Interviewer: The target is a bacterial DUF4304 domain-containing protein: MATSDFIQELKSLGYEPQEPAQNKVCFLYVVDAGKNRGKKVWLGFENLQDFPLNCPHGPHFKPIDDGWVNPSLGTHSSSFGTNWRHWSRPFNEWNRTKKTVKEYLAHIKNLLLRL

The starting minibinder is: SRELRAHIERVRAHIRAHERYLREAQQAYRDHMRANAGDDSEAVRMVAAEIREYIAFLQEAIRQLREQLRELLAML

In silico complex, binder last:
Amino acid sequence: MATSDFIQELKSLGYEPQEPAQNKVCFLYVVDAGKNRGKKVWLGFENLQDFPLNCPHGPHFKPIDDGWVNPSLGTHSSSFGTNWRHWSRPFNEWNRTKKTVKEYLAHIKNLLLRL
Amino acid sequence: SRELRAHIERVRAHIRAHERYLREAQQAYRDHMRANAGDDSEAVRMVAAEIREYIAFLQEAIRQLREQLRELLAML
């Protein structure tokens, strides 16, 4: 239910999500602004069983294209795999939003813009 | 009530994870200031401000999770 709602919202936005494990979702994303603009990256989200009451606690990412610029702080090893990083950037405004995937992705776009 | 207790445990786990991230960020701040002692350049100040901003985001996230935990515990 919670994870399947997250998946359906991603599909409605035009993405092709995959479910590599229970309560984990990933999809291919093309960065639209910032130092990584135009680059492809896998985005991943875990702990989705409480969505939308809770949002993910920051994205996981696996860069594809050469020249990817990593965040300078707040990245950790990722449960998605050895080539993945977890970017621990909370979305503290979540409870003031409509609690949709579109709004969570706006948070992600802002993080990428500010690199 | 089993679902509620499972949600409580997940919130506790998130608090612990963010508390670890906070300690790491605080250490990164100290390391930055130590490595750049006496350097008052804008670049040094901007990195320091970035780390302080991240620390503040983590502190607010923890505050919200603790409030959520209090609310969930009150439902038991």

Designer: All structures and binding effects here are a model's predictions, presumably reasonable but not measured.

Interviewer: The first step changes the binder from E to K at position 24 and Q to G at position 64. E24 hydrogen-bonds to target H76, and Q64 to the backbone of target N92. Does the pair gain affinity?

Designer: No, predicted affinity falls sharply, and no reliable binding arrangement emerges. Glycine removes a bonding side chain and may destabilize the second helix, but either mutation could be responsible.

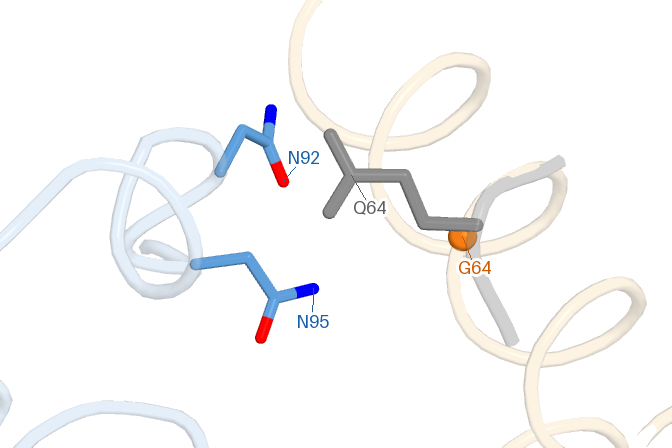
Q to G at position 64 near target N92 and N95, with the old side chain gray, the new residue orange and target residues blue. In every panel, a dashed line is a polar contact in that particular model; the description keeps to bonds found in a majority of the models.

Interviewer: Next come H to I at position 14 and I to R at position 51. H14 touches target N47 and hydrogen-bonds to target H57, while I51 grazes target L73. Would you expect a looser hold?

Designer: No, the predicted hold tightens, and this becomes the running best. I14 rests against target H57, and R51 against target L73. Better packing may explain the gain, though neither mutation can be credited alone.

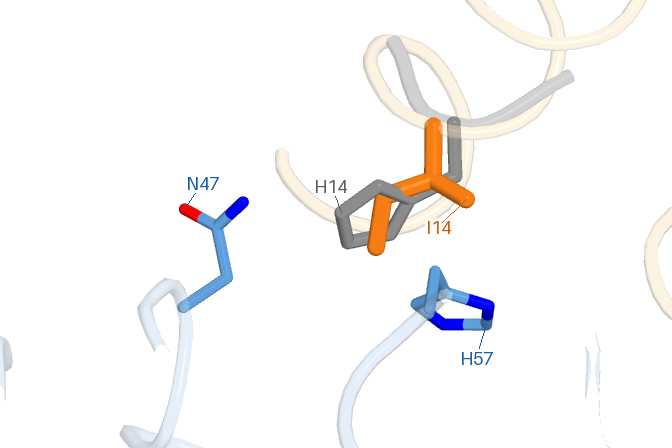
H to I at position 14, with target N47 and H57.

Interviewer: Now take R to M at position 51, which touches target L73, and Y to H at position 54. Y54 lies against target L73, G74 and R89 and hydrogen-bonds to target S88. Does this variant retain less affinity than the running best?

Designer: Yes, far less is predicted. M51 only brushes target L73. H54 keeps the packing partners but bonds to target R89, perhaps being too short to reach S88. Elsewhere, bonds to target N54 and S72 disappear, while one to H76 appears.

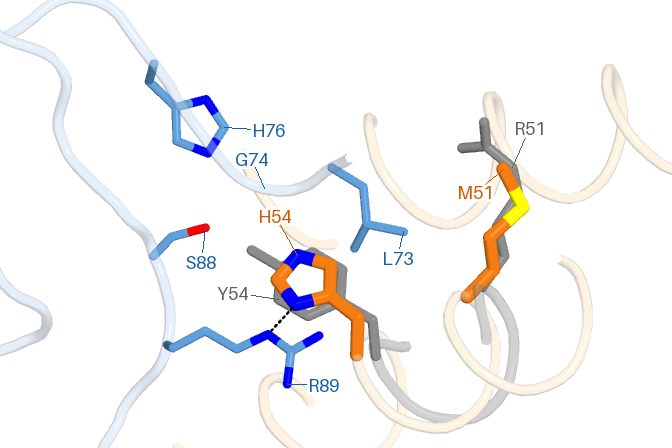
Y to H at position 54 and R to M at position 51, with target L73, S88 and R89.

Interviewer: V47, in the binder's second helix, has no consistent target contact. Is the effect of V to R at position 47 positive, negative or null?

Designer: Negative for predicted affinity. R47 skims target S72, while binder E50 loses its bond to that serine and binder E60 leaves target N92. The arginine may draw E50 away from its partner.

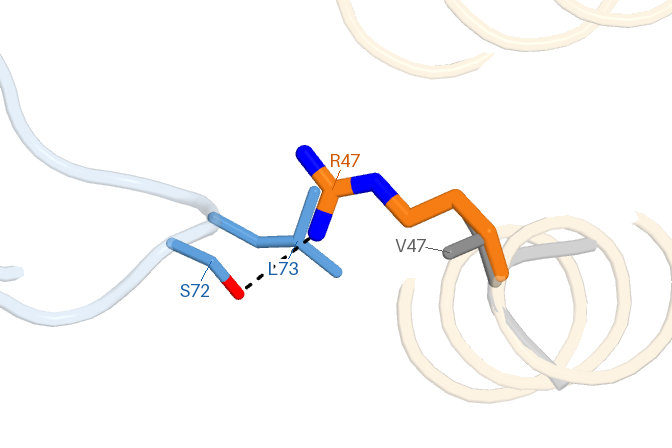
V to R at position 47, with target S72 and L73.

Interviewer: Back to the binder pair facing target L73 and S88. Following R to F at position 51 and Y to W at position 54, how does binding compare with the running best?

Designer: It is predicted to be far worse, with no convincing placement on the target. Tryptophan lacks tyrosine's hydroxyl, and the bulky rings together may crowd these target loops.

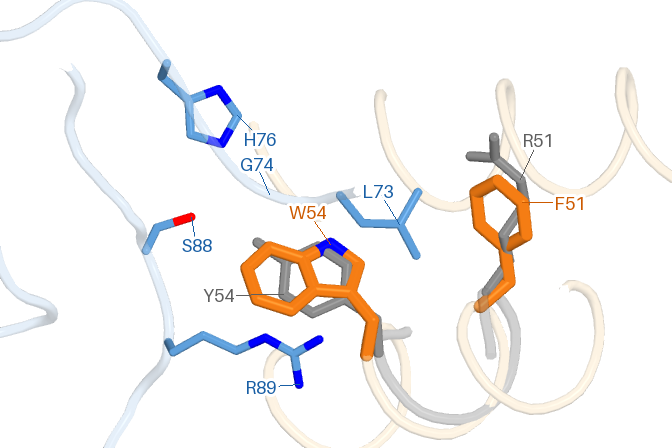
Y to W at position 54 and R to F at position 51, with target L73, S88 and R89.

Interviewer: On the first helix, H7 touches target D50 and hydrogen-bonds to target N54. R10 touches target Q49 and forms a salt bridge with D50. Weaker or stronger with H to A at position 7 and R to T at position 10?

Designer: Much weaker in the prediction, and the complex is uncertain. These short, neutral side chains probably leave the target's aspartate without a partner.

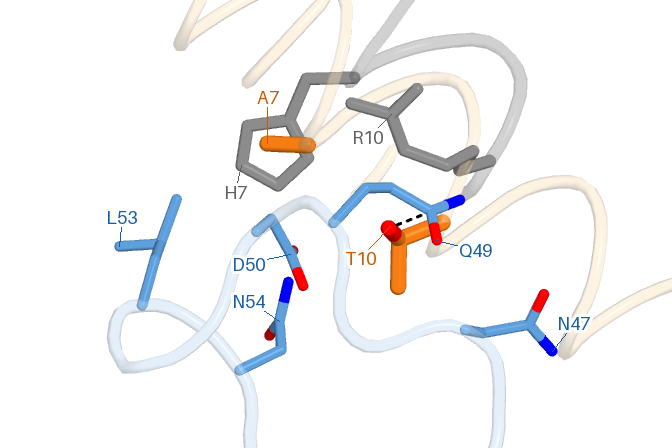
H to A at position 7 and R to T at position 10, with target Q49, D50 and N54.

Interviewer: This step pairs Y to D at position 54, the partner of target S88, with L to N at position 65, which rests on target H57. Does affinity rise?

Designer: No, computed affinity drops steeply, and the binder finds no dependable position. Both mutations trade packing surface for small polar groups, which are probably costly to bury.

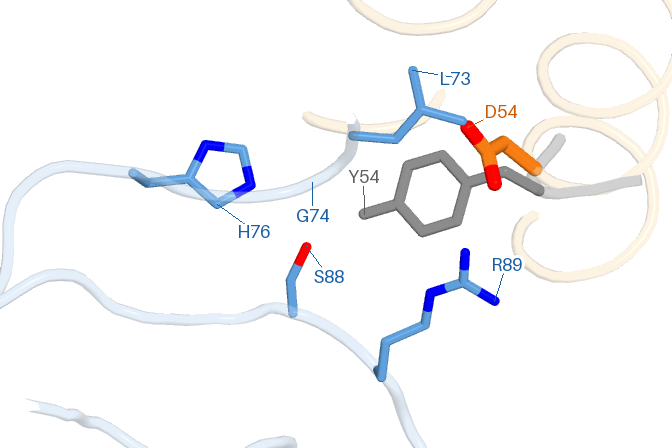
Y to D at position 54, overlaid on the earlier design's pose, with target L73, S88 and R89.

Interviewer: Binder F57 lies against target R89, P90 and N92, and its backbone hydrogen-bonds to N92. Would you expect F to E at position 57 to loosen the hold?

Designer: No, the modelled hold tightens, making this the running best. E57 keeps the P90 contact and backbone bond, and forms a salt bridge with target R89. A negative charge seems to suit that arginine better than an aromatic ring does.

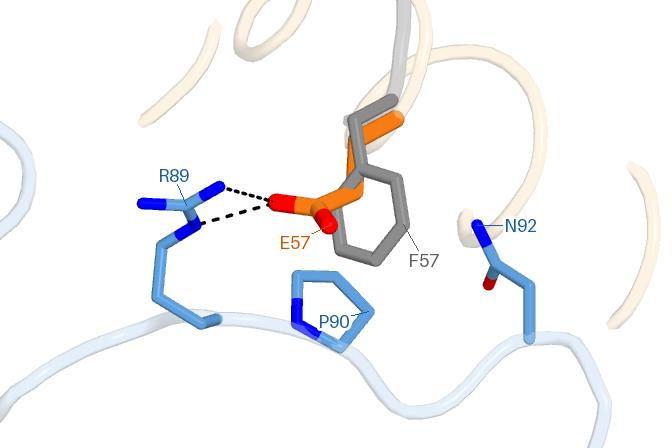
F to E at position 57, with target R89, P90 and N92.

Interviewer: Binder E50 hydrogen-bonds to target S72 and touches target L73, while binder L65 now just grazes target N54 and H57. With E to N at position 50 and L to I at position 65, is less affinity retained?

Designer: Yes, much less is expected, and no trustworthy complex results. Asparagine may fall short of the serine, and both replacements favor helices less, but their effects cannot be separated.

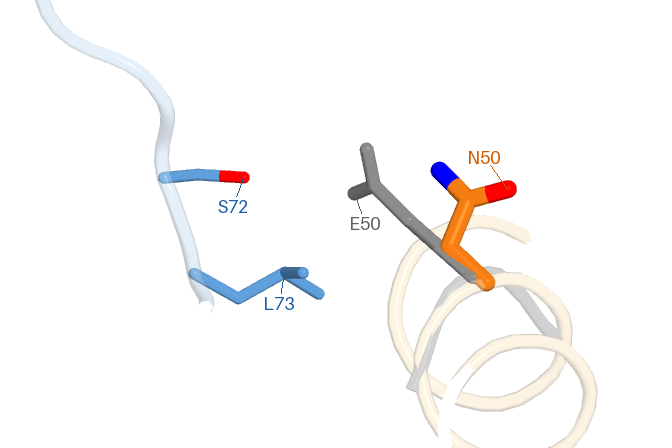
E to N at position 50, overlaid on the earlier design's pose, with target S72 and L73.

Interviewer: E to D at position 57 shortens the side chain paired with target R89. Is the effect positive, negative or null?

Designer: Essentially null for predicted affinity, so E57 stays. D57 makes the same contacts, although binder Y54 loses its bond to the backbone of target S88. Charge appears to matter more than length here.

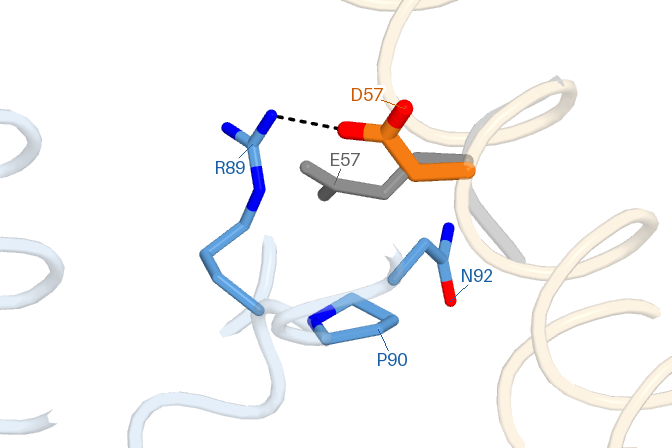
E to D at position 57, with target R89, P90 and N92.

Interviewer: Following H to R at position 7, where histidine contacts target D50 and N54, how does binding compare?

Designer: It is predicted to be comparable, and H7 stays. R7 forms a salt bridge with target D50 but gives up the bond to target N54, plausibly an even trade.

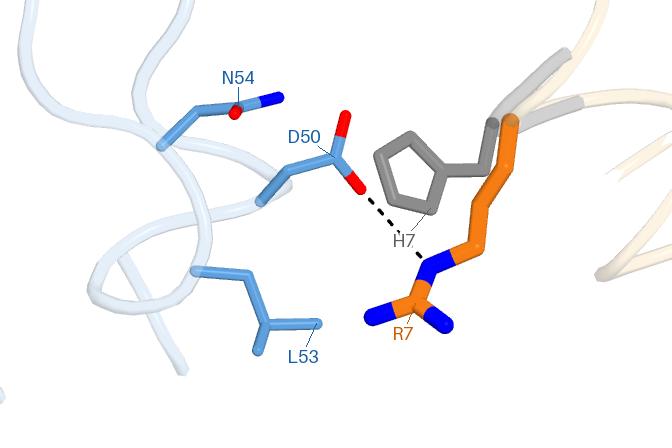
H to R at position 7, with target D50, L53 and N54.

Interviewer: Binder Q68 also hydrogen-bonds to target N54. Weaker or stronger with Q to T at position 68?

Designer: Weaker, by prediction. T68 makes no lasting target contact, probably because it is too short. A new bond from binder H7 to target D50 does not appear to compensate.

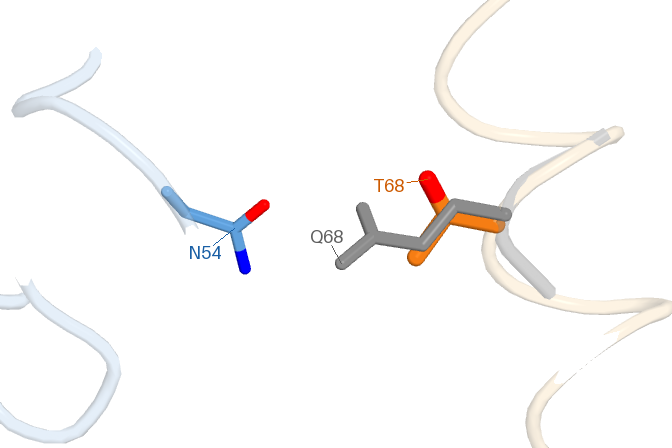
Q to T at position 68, with target N54.

Interviewer: Consider R to F at position 10 and I to V at position 14. R10 pairs with target D50, and I14 leans on target H57. Is this a gain in affinity?

Designer: No, a large loss is predicted, with no clear docking. Phenylalanine cannot form the salt bridge, and valine offers less packing surface. Either could contribute.

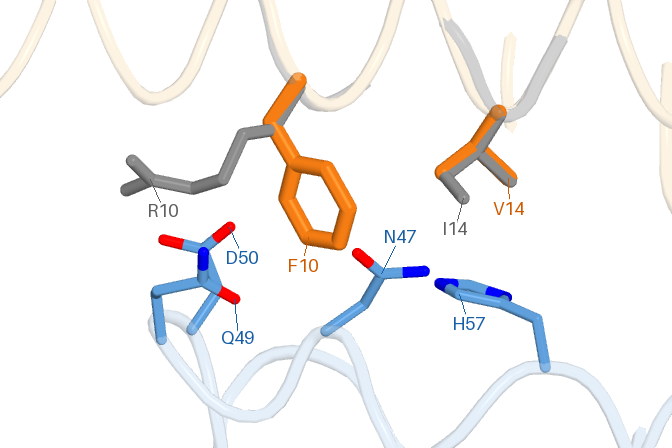
R to F at position 10 and I to V at position 14, overlaid on the earlier design's pose, with target Q49, D50 and H57.

Interviewer: Would you expect E to P at position 50, where glutamate contacts target S72 and L73, to loosen the hold?

Designer: Yes, the predicted hold loosens greatly. The binder sits differently, with P50 against target N110. Proline cannot make glutamate's hydrogen bond and probably distorts the helix.

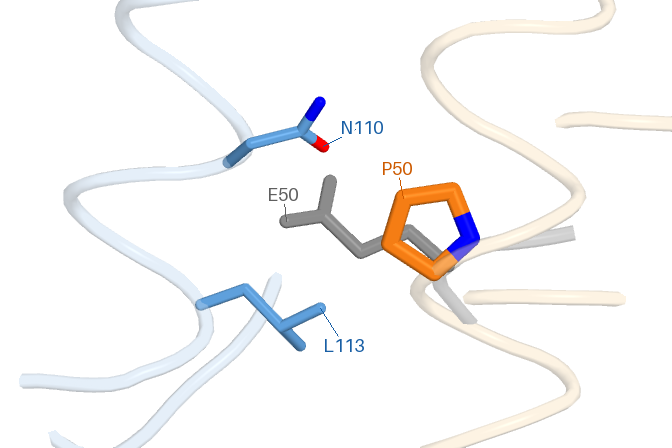
E to P at position 50, with the old binder overlaid on the new pose near target N110 and L113.

Interviewer: Y to Q at position 54 replaces the ring lying among target L73, G74, S88 and R89. Does this variant retain less affinity?

Designer: Yes, less is predicted. Q54 only skims target L73 and G74 and makes no bond to S88, although binder R51 settles against L73. This single mutation suggests that a flexible amide cannot replace tyrosine's ring and hydroxyl.

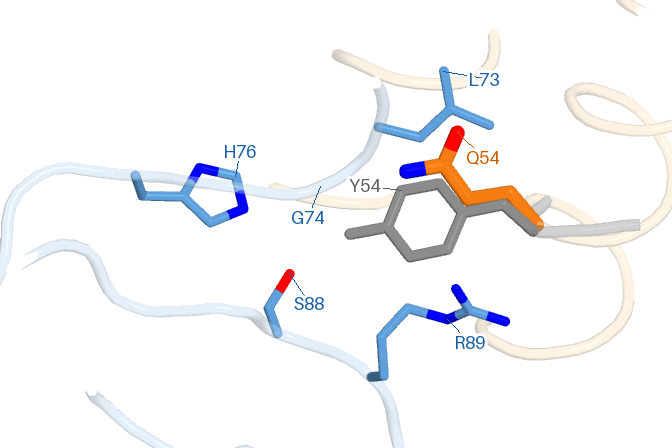
Y to Q at position 54, with target L73, G74, S88 and R89.

Interviewer: Binder Y21 touches target H76, H86 and S88, hydrogen-bonding to H86. Binder E53 forms a salt bridge with target R114. Is the effect of Y to E at position 21 plus E to P at position 53 positive, negative or null?

Designer: Negative for computed affinity. E21 touches target H76 and bonds to target S88, while P53 has no stable contact. Binder Y54 loses its bonding to S88, and binder H18 leaves target H57. The lost ring, lost salt bridge and helix strain could all matter.

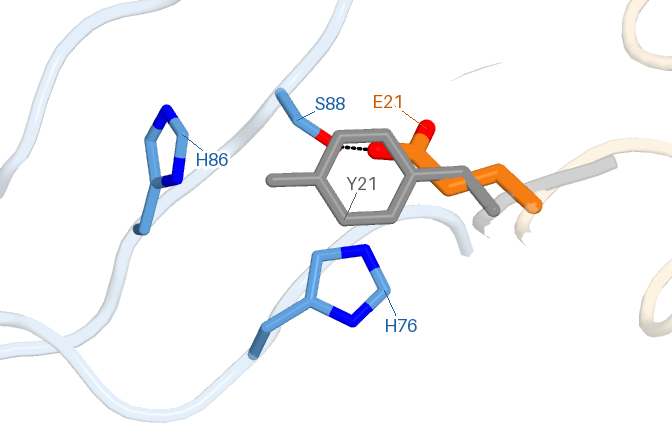
Y to E at position 21, with target H76, H86 and S88.

Interviewer: Which design is best overall?

Designer: The one carrying H to I at position 14, I to R at position 51 and F to E at position 57. It is predicted to bind far better than the start: SRELRAHIERVRAIIRAHERYLREAQQAYRDHMRANAGDDSEAVRMVAAERREYIAELQEAIRQLREQLRELLAML

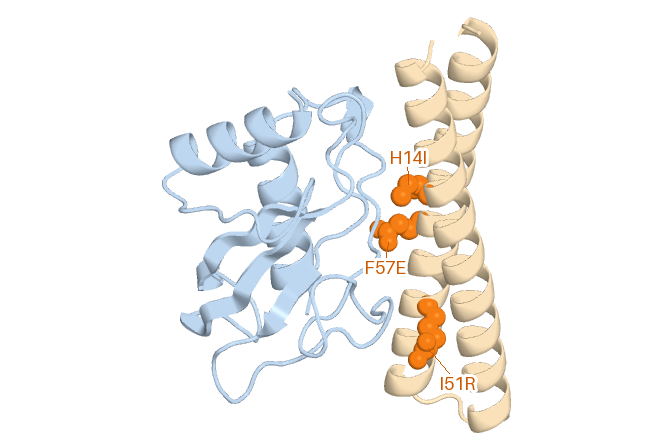
The final complex, with the target pale blue, the binder pale orange and side chains that differ from the start as orange spheres.

Interviewer: What does this target want from a binder?

Designer: The predictions favor two intact helices laid against its loops. The clearest preferences are tyrosine at binder position 54 for target L73 and S88, an acidic residue at 57 for target R89, and glutamine at 68 to reach target N54. Position 7 accepts histidine or arginine.

Mostly paired mutations give less certain support to the binder's R10 for target D50, E50 for target S72, E53 for target R114, and I14 and Y21 for packing on the target's histidines. Binder R51 arrives with a gain, but its contact does not persist. The predictions favor avoiding arginine at 47, proline or glycine within the second helix, and replacements too short to reach their polar partners.